The target is the human KIAA0049 protein, represented here by what may be a single domain of it. The binding site spans a helix carrying Asp40, Ile41, Ala43, Met44, Val47 and Ser48, a strand running from Ile25 to Val30, and a loop containing Ser31, Asp32 and Thr36.

Target sequence: GSSGSSGPHSMEPQVTLNVTFKNEIQSFLVSDPENTTWADIEAMVKVSFDLNTIQIKYLDEENEEVSINSQGEYEEALKMAVKQGNQLQMQVHEGSGPSSG

The binder is a nanobody, numbered sequentially along its chain rather than by an antibody scheme.

Starting sequence: QVQLQESGGGLVQAGGSLRLSCAASGNVRGINLMGWYRQAPGKEREFVAGIGRSVTAYADSVKGRFTISRDNAKNTVYLQMNSLKPEDTAVYYCAAWDELLFRNYWGQGTQVTVSS

Computed backbone of the complex, before any changes:
């Protein structure tokens, strides 16, 4: 039997952020969402894509573009991810620099 | 300066497993993010996996087969590579990001060869 009604282990902390930059996709696994800061996510995105300045956006349930610029906005993105099966698609854009790179 | 020492590479049959280790030493105070990149002959270096305080990241090509982990007490990061394929053949480099100095550090690399 595989009925899962019983079980003291009912936590679902893990969220997957599927982050795309141009043609590169990376999966970010957030194993403890309550203890993950936006700064940690931003730093990992910068390192993994080798970028210095970034802007991260996702689409909400109404297909409206939402930018993430703070811890609070990141927490809203996590709520959206839970609604979508503990995952969220995100787009990364390289931010403006003072000169072309 | 931060020094990174990789180990665990070698020759393995397709379908097999290897576990890579990367030990960081020196002034590691600013090191929060560590990870693995790889470069196959004639190809560009590519990101494989990374680990920070509360997040891990994987390239799409290795997700589900590779697992990155970290021993905070030893400043060591591991890459468990399962279900290896010949296309995984590459030199694997450990990297660390110093958030205080905004610098990347690289190890010398360890060869992984997956035979069919």
């Amino acid at each position: 039997g595989s009925s899962g009604s019983s079980g003291p282990h009912s936590m679902e902390p893990q969220v997957t952020l599927n982050v795309t930059f141009k043609n590169e996709i990376q999966s970010f696994l957030v194993s403890d969402p309550e203890n993950t800061t936006w700064a940690d996510i931003e730093a990992m995105v910068k390192v993994s894509f080798d970028l210095n300045t970034i802007q991260i956006k996702y689409l909400d349930e109404e297909n409206e573009e939402v930018s993430i610029n703070s811890q609070g906005e990141y927490e809203e993105a996590l709520k959206m991810a839970v609604k979508q099966g503990n995952q969220l698609q995100m787009q990364v854009h390289e931010g403006s620099g003072p000169s072309s790179g | 300066q931060v020094q990174l020492q990789e180990s665990g590479g070698g020759l393995v049959q397709a379908g097999g497993s290897l576990r890579l280790s990367c030990a960081a030493s020196g002034n590691v105070r600013g090191i929060n993010l560590m990870g693995w990149y790889r470069q196959a002959p004639g190809k560009e270096r590519e990101f494989v996996a990374g680990i920070g305080r509360s997040v891990t990241a994987y390239a799409d090509s290795v997700k589900g087969r590779f697992t990155i982990s970290r021993d905070n007490a030893k400043n060591t990061v591991y890459l468990q590579m399962n279900s290896l394929k010949p296309e995984d053949t590459a030199v694997y480099y450990c990297a660390a990001w110093d958030e205080l100095l905004f610098r990347n550090y690289w190890g010398q690399g360890t060869q992984v060869t997956v035979s069919s």

Nothing here has been measured: every structure and every effect on binding is a prediction. Each step mutates the nanobody and is compared with the baseline, the best design so far.

What happens with S54P and Y58F, both in CDR2?

Prediction: The pair is expected to weaken binding, so the baseline stays. Pro54 loses serine's hydrogen bond to the target's Thr36 but makes backbone hydrogen bonds with Ser31. Phe58 keeps tyrosine's contacts with the target's Ser27 and Leu29. Proline's rigidity may be a poor fit, though the contacts alone don't explain the loss.

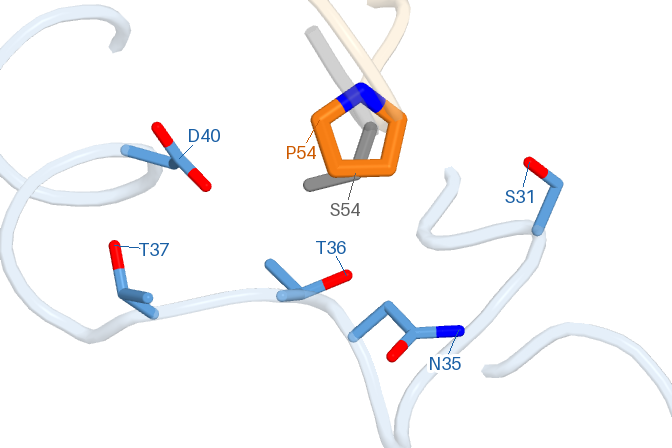
S54P near the target's Ser31 and Thr36, with the old side chain in gray, the new one in orange and target residues in blue. Each close-up shows one of several predicted models, with close polar atoms joined by dashes; the text goes by what most predictions agree on, which may be fewer bonds.

What does L33I do in CDR1?

Prediction: It strengthens modelled binding and joins the baseline. Like leucine, Ile33 rests against Ala43, Met44 and Val47 on the target's helix. Isoleucine branches closer to the backbone and may fit this nonpolar patch better, but the partners are unchanged.

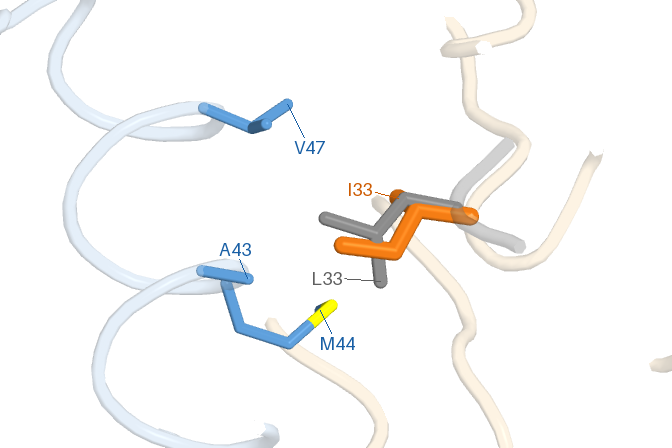
L33I beside the target's Ala43, Met44 and Val47.

How do G52K and Y58Q in CDR2 fare with W97Y in CDR3?

Prediction: Computed binding is about the same, and none is kept. Where glycine only grazed the target's Met44, Lys52 packs against it and forms a salt bridge with Asp40. Gln58 keeps the backbone bond to the target's Ser27 but loses Leu29, while Tyr97 still touches Val47. Gains and losses may cancel.

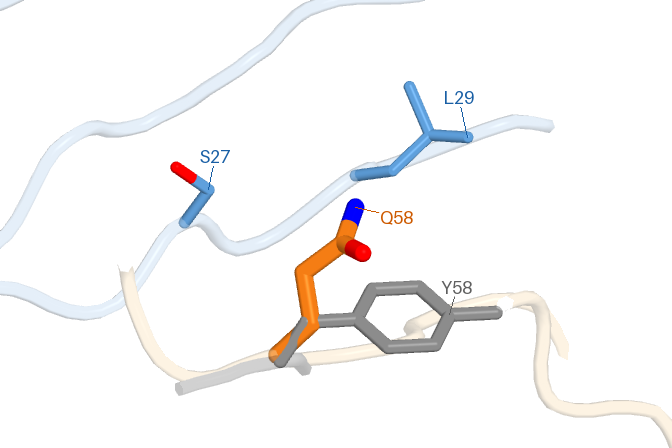
Y58Q beside the target's Ser27 and Leu29.

What about I33G in CDR1 together with G50E in CDR2?

Prediction: Binding is expected to weaken sharply, and both are dropped. The model cannot place the nanobody with confidence, so there are no new contacts to read. Glycine removes the side chain that covered the target's Ala43, Met44 and Val47, and glutamate adds bulk and charge near Met44. Either could be responsible.

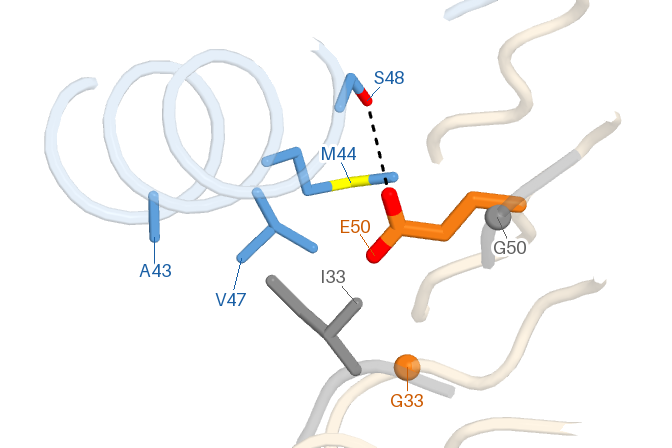
G50E and I33G with the target's Ala43, Met44, Val47 and Ser48.

What comes of V28I in CDR1, V55I in CDR2 and R103S in CDR3?

Prediction: The trio is predicted to strengthen binding, and all three enter the baseline. Nanobody positions 28 and 103 make no consistent target contact before or after. Ile55 keeps valine's packing on the target's Phe28, Ile41 and Met44, and also reaches Thr36 and Asp40. A better-filled nonpolar pocket is a plausible cause, though V55I is not tested alone.

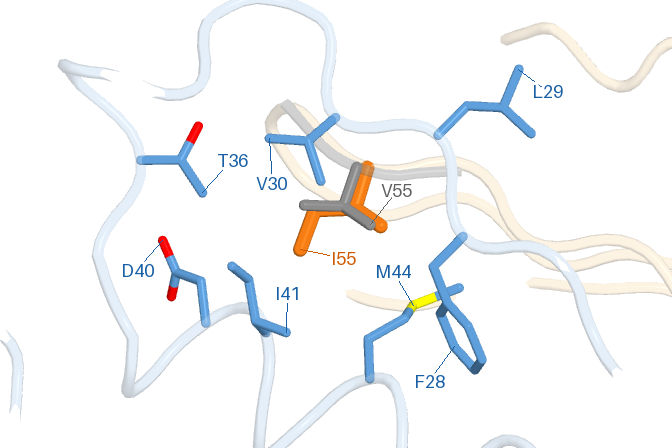
V55I among the target's Phe28, Thr36, Asp40, Ile41 and Met44.

How does the design respond to G52L in CDR2 and N104H in CDR3?

Prediction: Modelled binding strengthens, and both are carried forward. Leu52 lies against the target's Asp40 and Met44, where glycine offered almost nothing, although Ile55 loses touch with Phe28. His104 brushes the target's Val47, which asparagine did not steadily reach. Covering Met44 may help, but the credit belongs to the pair.

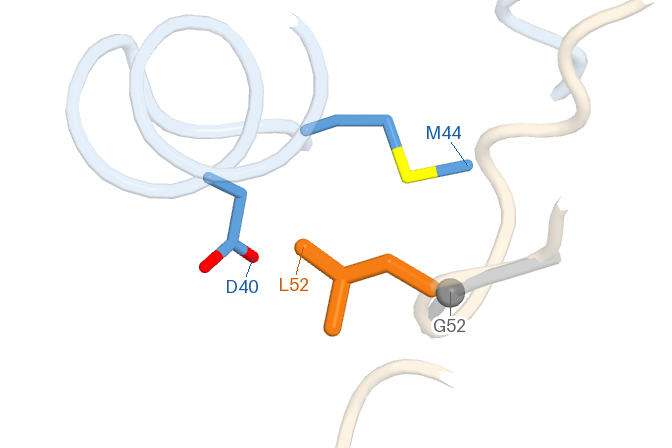
G52L beside the target's Asp40 and Met44.

What is the effect of T56A in CDR2?

Prediction: Computed binding holds steady, as does the baseline. Position 56 hydrogen-bonds to the target's Leu29 backbone to backbone, which alanine does as readily as threonine.

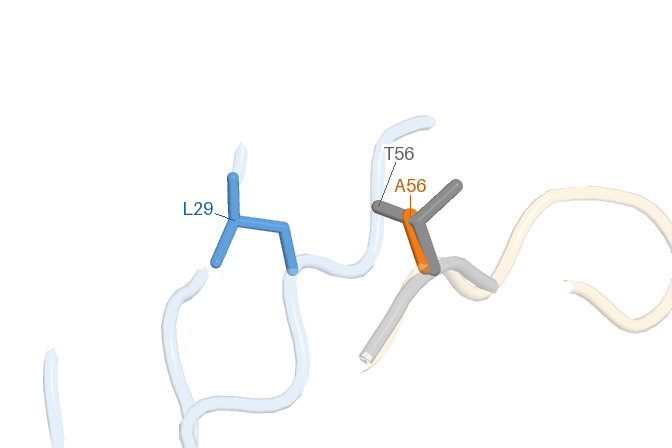
T56A beside the target's Leu29.

And S54D, in the same loop?

Prediction: No real change in binding is expected, so serine stays. In the current baseline, Ser54 hydrogen-bonds to the target's Ser31 and Thr36. Asp54 keeps those bonds, touches the target's Asp32 and bonds to its backbone. Bringing like charges together may offset the added contact.

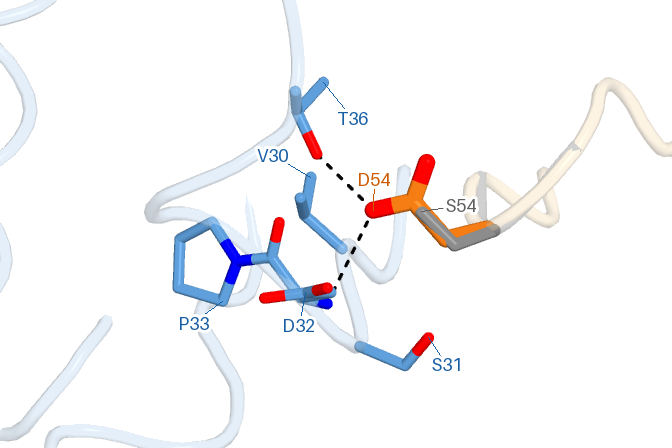
S54D near the target's Ser31, Asp32 and Thr36.

What if CDR2 takes R53Y, S54A and I55S at once?

Prediction: The set is predicted to weaken binding greatly and is discarded. Tyr53 trades arginine's salt bridge with the target's Asp40 for a backbone hydrogen bond, and Ala54 leaves Ser31 and Thr36 for Asn35. Ser55 gives up packing on the target's Asp40 and Ile41, bonding to Asp32 and Thr36 instead. The whole nanobody shifts, pulling Ile33 off the target's Met44 and Val47. This suggests that these CDR2 residues together set the pose.

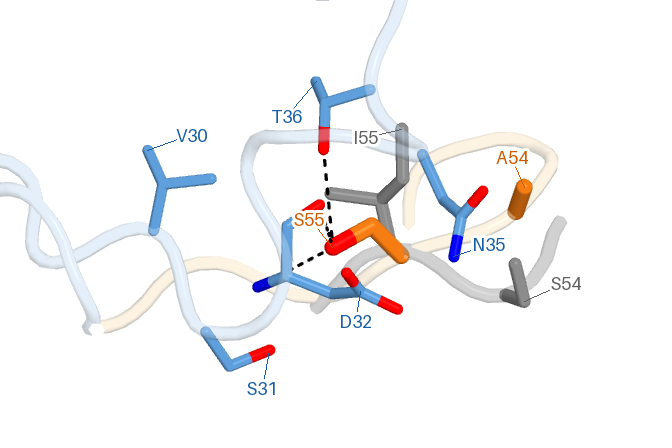
I55S and S54A near the target's Ser31, Asp32, Asn35 and Thr36, with the old binder laid onto the new pose.

Where do L52F and I55T, both in CDR2, lead?

Prediction: Modelled binding is much weaker, and neither is kept. Phe52 retains leucine's partners on the target, Asp40 and Met44. Thr55 moves from the target's Thr36, Asp40 and Ile41 to Val30 and Met44, and the nanobody's Ser54 loses its bond to Thr36. Threonine may be too polar for the pocket, or the phenyl ring may crowd the loop.

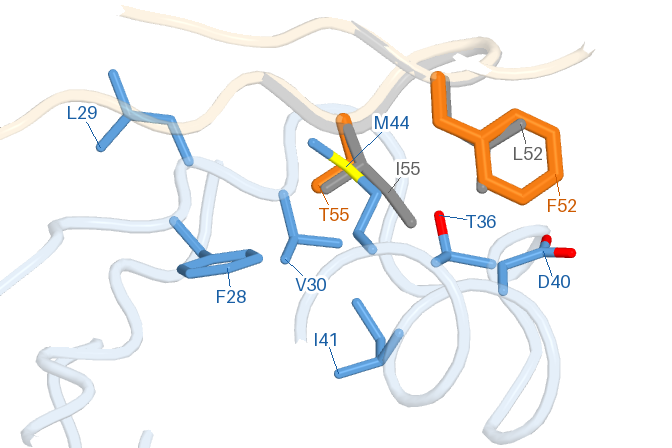
I55T and L52F near the target's Val30, Thr36, Asp40, Ile41 and Met44.

What does I51V do in CDR2?

Prediction: Expected binding is essentially unchanged, and isoleucine stays. Either side chain only skims the target's Met44, so trimming a methyl group probably matters little.

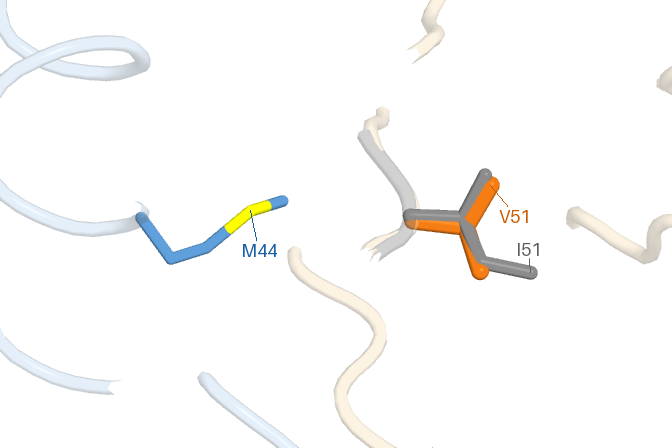
I51V near the target's Met44.

How about S54K with Y58H, again in CDR2?

Prediction: The pair leaves computed binding level and is not adopted. Lys54 keeps the backbone bonds with the target's Ser31, swapping the Thr36 hydrogen bond for contact with Asp32. His58 stays bonded to the target's Ser27 but no longer leans on Leu29. The surviving backbone bonds may be what counts.

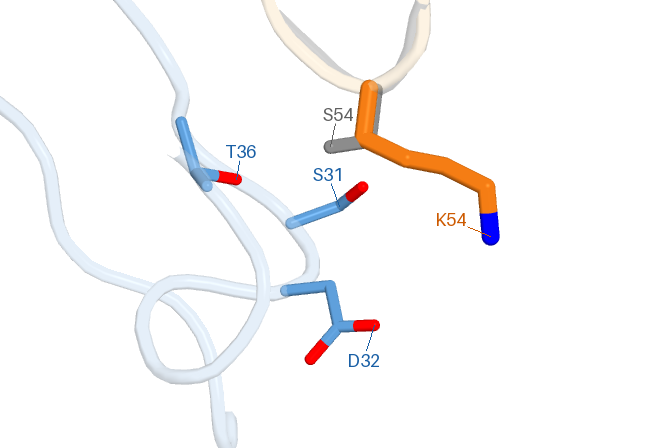
S54K near the target's Ser31, Asp32 and Thr36.

What follows from I55D and Y58N in CDR2?

Prediction: Binding is predicted to weaken substantially, so the baseline stands. Asp55 hydrogen-bonds to the target's Ser31 and Thr36 but abandons Asp40 and Ile41, while Ser54 loses its bond to Thr36 and its backbone pairing with Ser31. Asn58 keeps the target's Ser27 and loses Leu29, as glutamine and histidine did without evident harm. That points toward Asp55, a negative charge in a largely nonpolar spot near the target's Asp40.

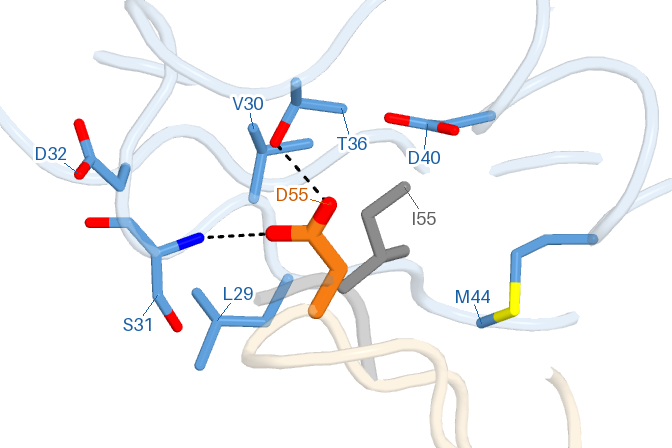
I55D near the target's Ser31, Thr36, Asp40 and Met44.

What do L52M and I55W bring to CDR2?

Prediction: They weaken modelled binding severely and are set aside. Met52 still touches the target's Asp40 but loses Met44. Trp55 keeps isoleucine's partners and adds the target's Phe28, Val30 and Met44. Touching more residues need not mean fitting better: the large ring may be too bulky, though the change at 52 could also contribute.

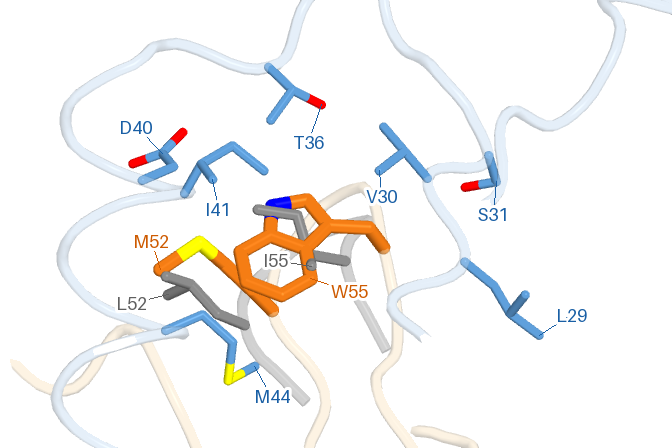
I55W and L52M near the target's Val30, Thr36, Asp40, Ile41 and Met44.

What happens when I33N in CDR1 accompanies S54R in CDR2?

Prediction: Computed binding barely moves, and the baseline is retained. Asn33 only grazes the helix patch that isoleucine covered. Arg54 keeps the backbone bonds with the target's Ser31 and exchanges the Thr36 bond for a salt bridge with Asp32. The bridge may make up for lost packing, or position 33 may be fairly forgiving.

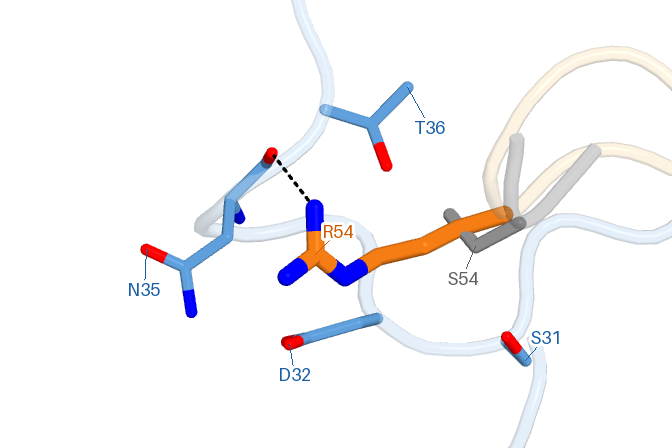
S54R near the target's Ser31, Asp32 and Thr36.

How do R53G and T56K play out in CDR2?

Prediction: Binding is expected to stay about the same, and neither is taken up. Gly53 forfeits the salt bridge to the target's Asp40, while Lys56 keeps the backbone bond to Leu29. The nanobody's Ala57 gains contact with the target's Met44. The salt bridge appears dispensable, at least in this combination.

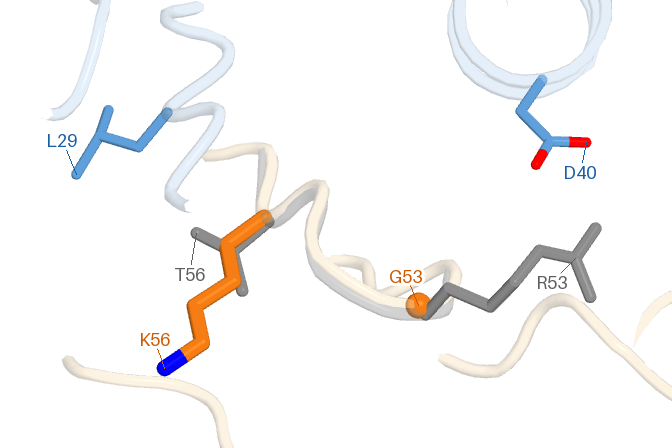
T56K and R53G beside the target's Leu29 and Asp40.

The best design overall emerges from step 6 and carries V28I, L33I, G52L, V55I, R103S and N104H. It is predicted to bind far more strongly than the starting nanobody, with a confidently modelled interface.

Final sequence: QVQLQESGGGLVQAGGSLRLSCAASGNIRGINIMGWYRQAPGKEREFVAGILRSITAYADSVKGRFTISRDNAKNTVYLQMNSLKPEDTAVYYCAAWDELLFSHYWGQGTQVTVSS

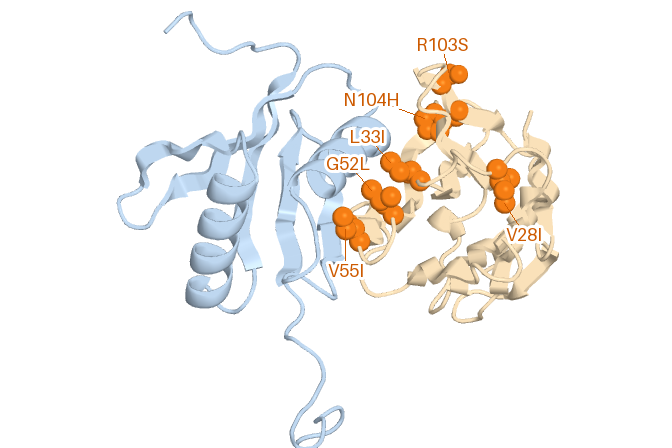
The final complex, with the target in pale blue, the binder in pale orange and side chains that differ from the start as orange spheres.

So what does this target want? The predictions favor a CDR2 that pairs with the target's backbone, through nanobody positions 54, 56 and 58 to Ser31, Leu29 and Ser27. These positions accept varied side chains, although the design combining Pro54 and Phe58 fares worse.

They also favor medium-sized aliphatic side chains against the target's helix: Ile55 by Thr36, Asp40 and Ile41, Leu52 over Asp40 and Met44, and Ile33 on Ala43, Met44 and Val47. The nanobody's Trp97 and framework residues Phe47, Asp60 and Lys63 round out the interface, while added salt bridges bring no clear gain.

Position 55 looks the least forgiving. Every design with serine, threonine, aspartate or tryptophan there is predicted to bind much more weakly, though each carries other mutations too. The predictions argue for avoiding polar, charged or very bulky residues at 55, and for not pairing glycine at 33 with glutamate at 50.